Biochemist: The target is a DUF2769 domain-containing protein from Methanosarcina, possibly just one domain of it: MEGTTHTLPITKQEEIVTQMCICPDCPSWIEGGERGGFCFETIPKSRYISEEKGCICSSCPVANRVGFSDSYYCTREPEEK

The starting design is an 83-residue minibinder: GPLNSANYSAKTQALINETWDIMFALLENPKDKKISPKDSWKRILRLRRKIIKDAGKDATARHIARIQKRKAKKIVKRAKLLQ

Here is the predicted structure of the unmutated complex.
């Protein structure tokens, strides 16, 4: 199956988020047990992050690898991504 | 002000991206003996020095470089265990 920049198998998404996601290091991050990966359409917005206090998504290896170029995914529902 | 990735140069961005690419190669090819975890670690540390030199006092680039070192250490350790 050819890879697309927008869809990955769910297990691959989980692996990439576990190893490479930088959401926990973002200035907007609020710790509450979430793992990040908010740029993926399968991940709802954060339950804890509500303020835009800075964004490093354009430096994020996950977002860049899959071709996502927007910011503040953590405050947006899947419908808005 | 707040950290923002748009604050650093295209050269700094390219160095940051090269570092991520080395880390992805280790992550995605854990049994490929052409990809040495030890050599990758040395290369990542050289790139980190170049990022810091090129970016100077840019807080965002320094933050990303810190993240890269921490994650690279874990990924290199994992790669050594899998080979």
């Amino acid at each position: 199956m050819e890879g697309t920049t927008h869809t990955l198998p769910i297990t691959k998404q989980e692996e990439i988020v576990t190893q490479m996601c930088i959401c926990p290091d973002c200035p907007s991050w609020i710790e509450g047990g979430e793992r990040g990966g908010f740029c993926f359409e399968t991940i709802p917005k954060s339950r804890y992050i509500s303020e835009e206090k800075g964004c490093i998504c354009s430096s994020c290896p996950v977002a860049n690898r899959v071709g996502f170029s927007d910011s503040y995914y953590c405050t947006r529902e899947p419908e808005e991504k | 002000g707040p950290l923002n990735s748009a604050n650093y140069s295209a050269k700094t961005q390219a160095l940051i991206n090269e570092t991520w690419d080395i880390m992805f190669a280790l992550l995605e090819n854990p049994k490929d003996k052409k990809i040495s975890p030890k050599d990758s670690w040395k290369r990542i540390l050289r790139l980190r020095r170049k990022i810091i030199k090129d970016a100077g006092k840019d807080a965002t680039a320094r933050h990303i470089a810190r993240i890269q070192k921490r994650k690279a250490k874990k990924i290199v350790k994992r790669a050594k265990l899998l080979q």

How does it sit?

Structural biologist: All structures and binding effects here are model predictions, not experimental findings. On the binder's first helix, Trp20, Met23, Phe24 and Leu27 gather around target Met20. Its third helix lies against target Ile22, Asp25 and Ile56, while its N-terminal loop follows the target loop from Cys55 to Ser59.

Biochemist: What does p.Phe24Trp do in the binder's first helix?

Structural biologist: The phenylalanine rests against target Met20, Pro61 and Arg65. The substitution is predicted to strengthen binding and is carried forward. Tryptophan keeps those partners and also reaches target Ile16, so its larger ring probably covers this mostly hydrophobic patch more fully, although binder Gln13 loses a hydrogen bond.

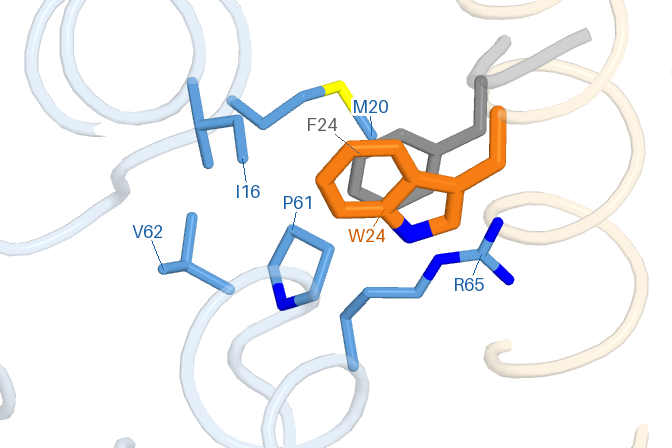
Binder p.Phe24Trp, old side chain gray and new orange, with target Ile16, Met20, Pro61, Val62 and Arg65 in blue. Here and below, any dashes link polar atoms that lie close in one sampled model; the text follows the consensus of the predictions, so the two can differ.

Biochemist: And p.Leu3Phe, in the binder's loop?

Structural biologist: Leucine touches target Pro27, and its backbone hydrogen-bonds to that of target Cys55. Predicted affinity is about level with the best design so far, so leucine stays. Phenylalanine still meets the proline, but the backbone bond disappears.

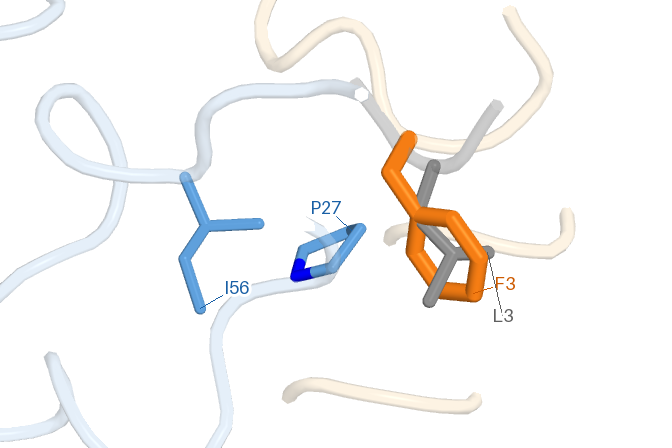
Binder p.Leu3Phe with target Pro27 and Ile56.

Biochemist: What about p.Asn4Met next door?

Structural biologist: The asparagine only grazes target Cys55. The variant scores about the same and is set aside. Methionine merely brushes target Gly54 and Cys55, apparently finding little to grip.

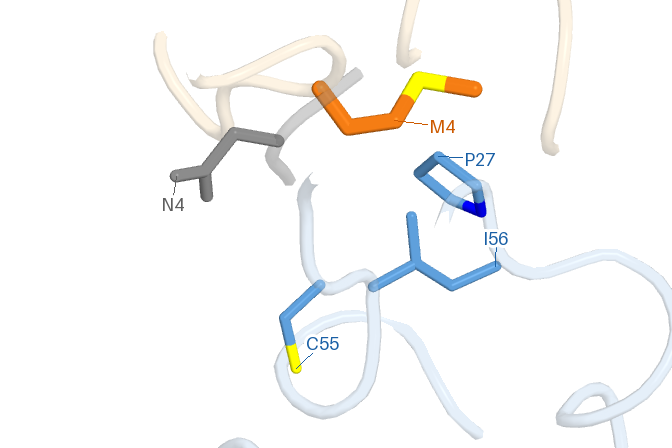
Binder p.Asn4Met with target Pro27, Cys55 and Ile56.

Biochemist: Further along that loop, p.Ala6Asn?

Structural biologist: Alanine has marginal contact with target Ser58. Predicted binding hardly moves, and alanine remains. Asparagine's amide can form hydrogen bonds, but here its contact is just as marginal.

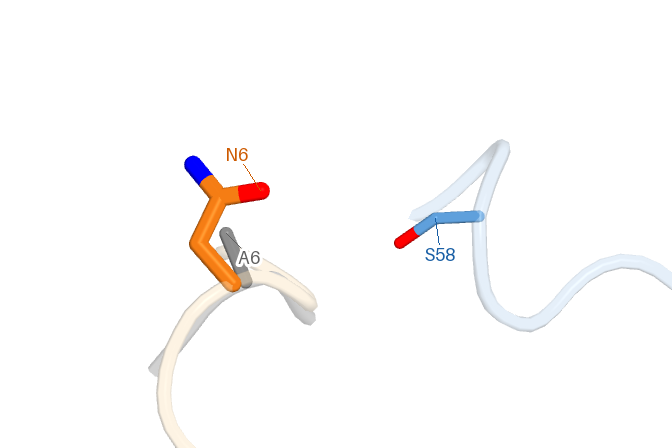
Binder p.Ala6Asn with target Ser58.

Biochemist: How does p.Leu3Pro fare?

Structural biologist: It replaces the leucine that meets target Pro27 and Cys55. Expected binding is similar, and it is not adopted. Proline, which has no backbone NH, loses both packing and hydrogen bond, only skimming target Cys55 and Ser71. The contacts do not explain why that is tolerated.

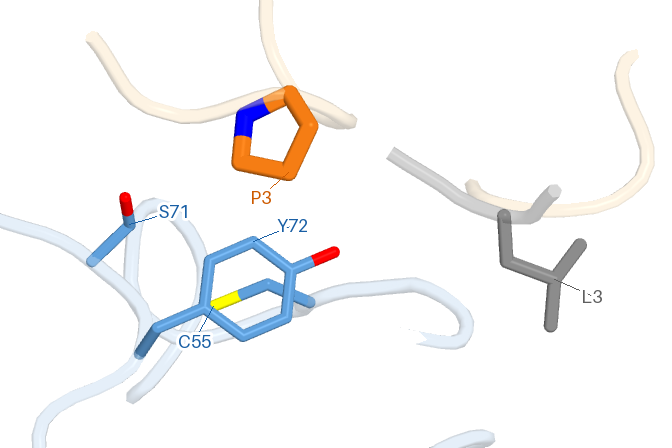
Binder p.Leu3Pro, the old binder overlaid on the new pose, with target Cys55, Ser71 and Tyr72.

Biochemist: And p.Asn17Glu, in the first helix?

Structural biologist: The asparagine scarcely reaches target Asn64. Predicted affinity is essentially unchanged, so the substitution is dropped. Glutamate engages that residue no more closely, suggesting that a charge adds little here.

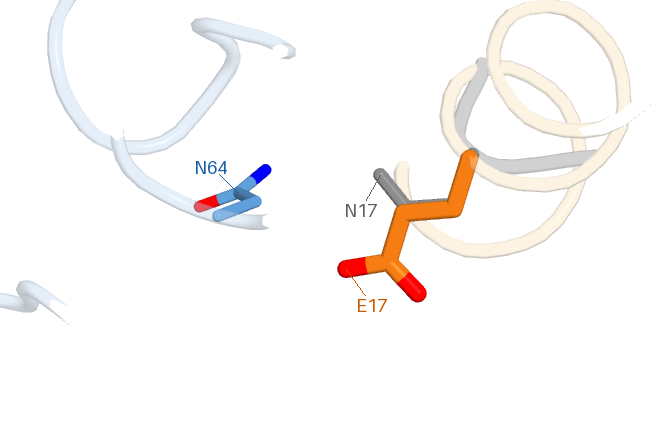
Binder p.Asn17Glu with target Asn64.

Biochemist: What happens with p.Leu3Phe and p.Asn17Leu together?

Structural biologist: Beforehand, the leucine contacts target Pro27 and Cys55, and the asparagine grazes target Asn64. The modelled interface improves, and both substitutions are kept. Binder Phe3 preserves the loop contacts, while Leu17 settles against target Asn64. Elsewhere in the binder, Gln13 gains hydrogen bonds to target Ser58 and Ser59, though Ser5 and Met23 lose contacts. Since phenylalanine alone made no difference, leucine's nonpolar packing is a plausible cause, but it is never tried alone.

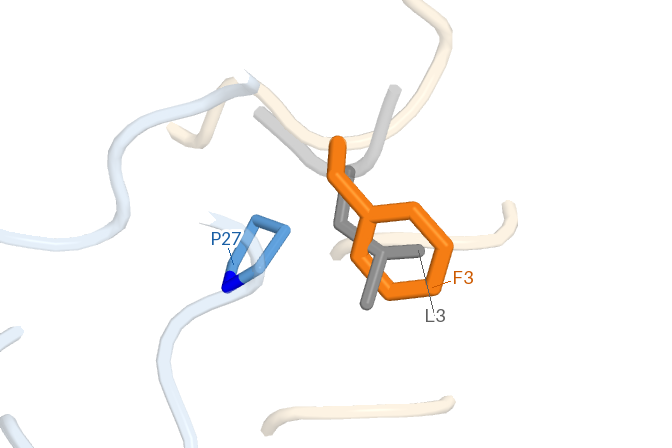
Binder p.Leu3Phe, from the paired variant, with target Pro27.

Biochemist: On the third helix, what does p.His63Leu do?

Structural biologist: Histidine hydrogen-bonds to the backbone of target Asp25. The variant scores level with the best design so far and is not retained. Leucine leans on target Pro27 instead, perhaps an even trade of a polar contact for a hydrophobic one.

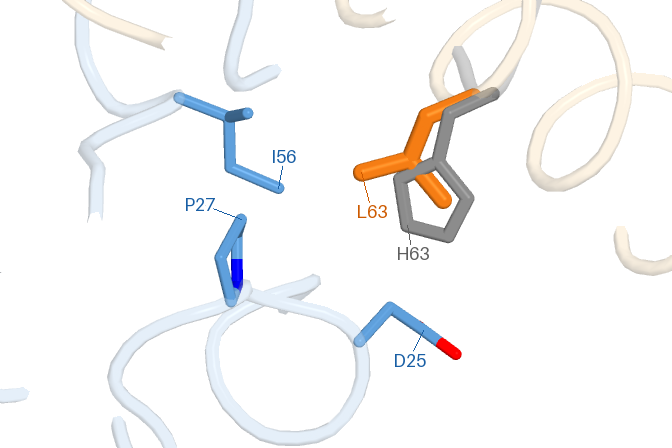
Binder p.His63Leu with target Asp25, Pro27 and Ile56.

Biochemist: And p.Lys69Leu on the same helix?

Structural biologist: The lysine has no lasting contact with the target. Predicted affinity holds steady, and lysine stays. Leucine finds no partner either, so the position probably lies outside the interface.

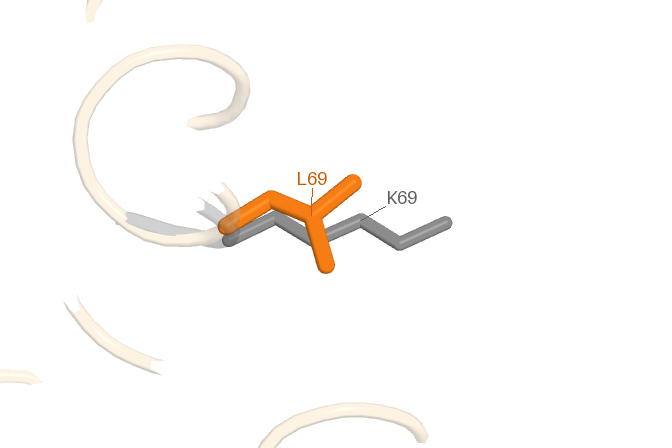
Binder p.Lys69Leu, with no target residue near enough to draw.

Biochemist: What about p.Glu28Tyr, in the first helix?

Structural biologist: Glutamate forms a salt bridge with target Arg65. This variant is expected to be a weaker binder and is discarded. Tyrosine lies against target Lys12 and Arg65 but offers no negative charge, and among other shifts binder Leu27 leaves target Met20. The new packing seemingly cannot repay the lost charge pairing.

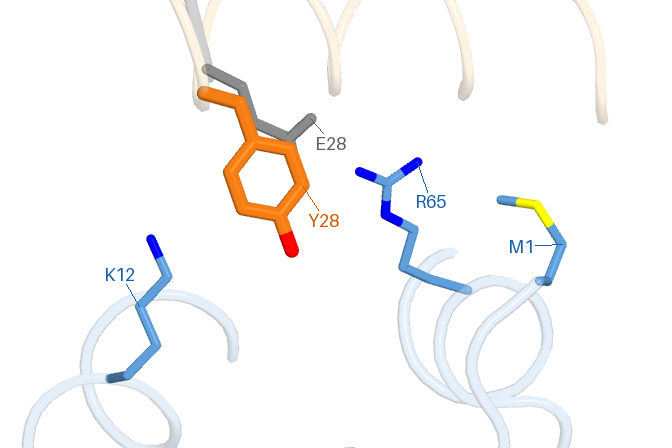
Binder p.Glu28Tyr with target Met1, Lys12 and Arg65.

Biochemist: Back in the loop, p.Tyr8Leu?

Structural biologist: Tyrosine hydrogen-bonds to target Ser59. Predicted affinity is higher, making this the best design so far. Leucine itself hardly meets that serine, but binder Ser5 and Ala6 gain backbone hydrogen bonds to target Ser58, and binder Ser5 also bonds to the backbone of target Ser59. Removing the bulky tyrosine may let the loop seat more snugly.

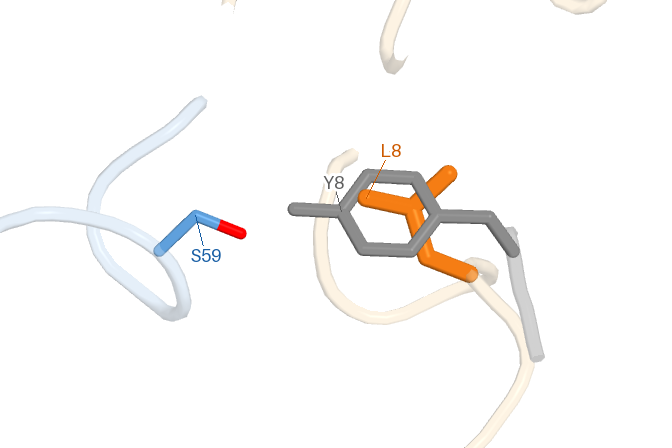
Binder p.Tyr8Leu with target Ser59.

Biochemist: How do p.Leu27Tyr and p.Arg70Lys fare together?

Structural biologist: The first-helix leucine sits on target Gln19 and Met20, and the third-helix arginine forms a salt bridge with target Asp25. The modelled interface deteriorates, so neither is kept. Lysine preserves the bridge, while tyrosine hydrogen-bonds to target Glu15 and gives up Met20. Binder Ile75 picks up that methionine, but binder Lys71 loses target Ile22. Disturbed hydrophobic packing may be responsible, though neither substitution can be blamed alone.

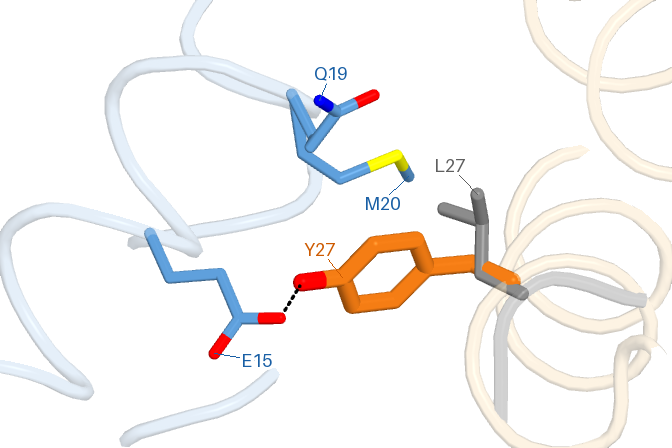
Binder p.Leu27Tyr with target Glu15, Gln19 and Met20.

Biochemist: And p.Ala6Gly with p.His63Leu?

Structural biologist: Alanine's backbone bonds to target Ser58, and histidine to the backbone of target Asp25. Predicted binding is much the same, and the pair is left behind. Glycine keeps the backbone bond, which needs no side chain, and leucine again swaps a hydrogen bond for contact with target Pro27.

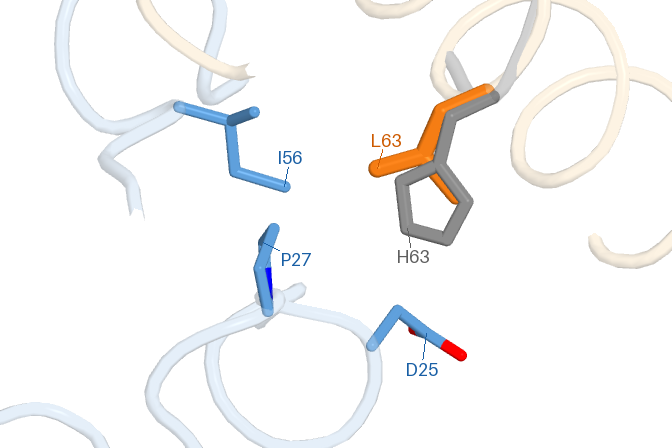
Binder p.His63Leu, from the paired variant, with target Asp25, Pro27 and Ile56.

Biochemist: What of p.Leu8His with p.Glu28Asp?

Structural biologist: The leucine brushes target Ser59, and the glutamate pairs with target Arg65. The variant roughly ties the best design so far, which stands. Histidine, smaller than the original tyrosine, hydrogen-bonds to the serine, and aspartate maintains the salt bridge. Charge may matter more than length at binder position 28, although the two substitutions could offset each other.

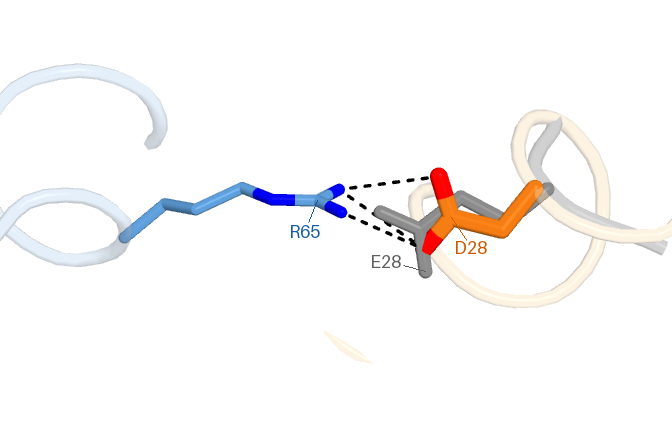
Binder p.Glu28Asp with target Arg65.

Biochemist: And p.Phe3Leu with p.Leu17Ile?

Structural biologist: Phenylalanine meets target Pro27 and Cys55, and leucine meets target Asn64. Predicted affinity is comparable, so neither is adopted. Both replacements keep those contacts, suggesting that hydrophobic bulk at these positions counts for more than exact shape.

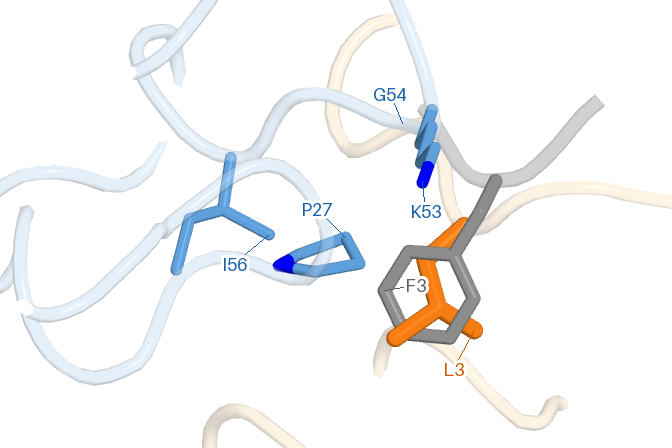
Binder p.Phe3Leu with target Pro27, Lys53, Gly54 and Ile56.

Biochemist: At the binder's N-terminus, what does p.Gly1Tyr do?

Structural biologist: Glycine has no regular partner on the target. The variant scores below the best design so far and is dropped. Tyrosine gains packing against target Glu52 and Lys53, so the contacts do not account for the decline.

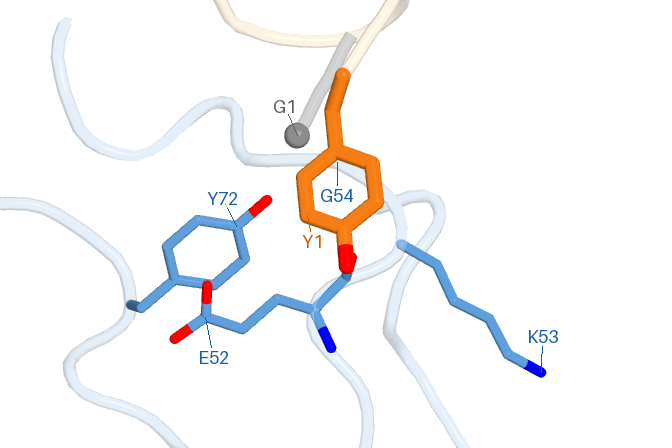
Binder p.Gly1Tyr with target Glu52, Lys53, Gly54 and Tyr72.

Biochemist: Which design comes out best overall?

Structural biologist: The one carrying p.Leu3Phe, p.Tyr8Leu, p.Asn17Leu and p.Phe24Trp. Its interface is confidently modelled, and it is expected to be a far stronger binder than the starting design. Its sequence is: GPFNSANLSAKTQALILETWDIMWALLENPKDKKISPKDSWKRILRLRRKIIKDAGKDATARHIARIQKRKAKKIVKRAKLLQ

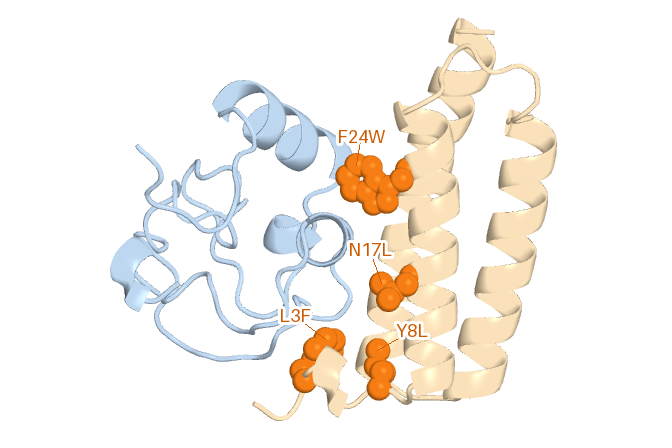
The whole final complex, target pale blue and binder pale orange, with side chains that differ from the start as orange spheres.

Biochemist: So what does this target want from a binder?

Structural biologist: The predictions favor large hydrophobic side chains over target Met20, Ile22 and Pro61, supplied by binder Trp20, Trp24, Leu27 and Ile67, with an aliphatic residue at binder position 17 against target Asn64. Binder Ile64 and Lys71 add packing, though like Trp20 and Ile67 they are never varied. Complementary charges flank this core: an acid at binder position 28 for target Arg65, and a base at binder position 70 for target Asp25.

In the binder's loop, they favor leucine over tyrosine at position 8, with Ser5 and Ala6 hydrogen-bonding along the target's Cys55 to Ser59 stretch. Binder positions 3, 4, 6, 63 and 69 tolerate the side chains tried. The predictions argue against tyrosine at binder position 1 or 28, and against combining Tyr27 with Lys70 in the binder, even though each of those tyrosines makes new contacts.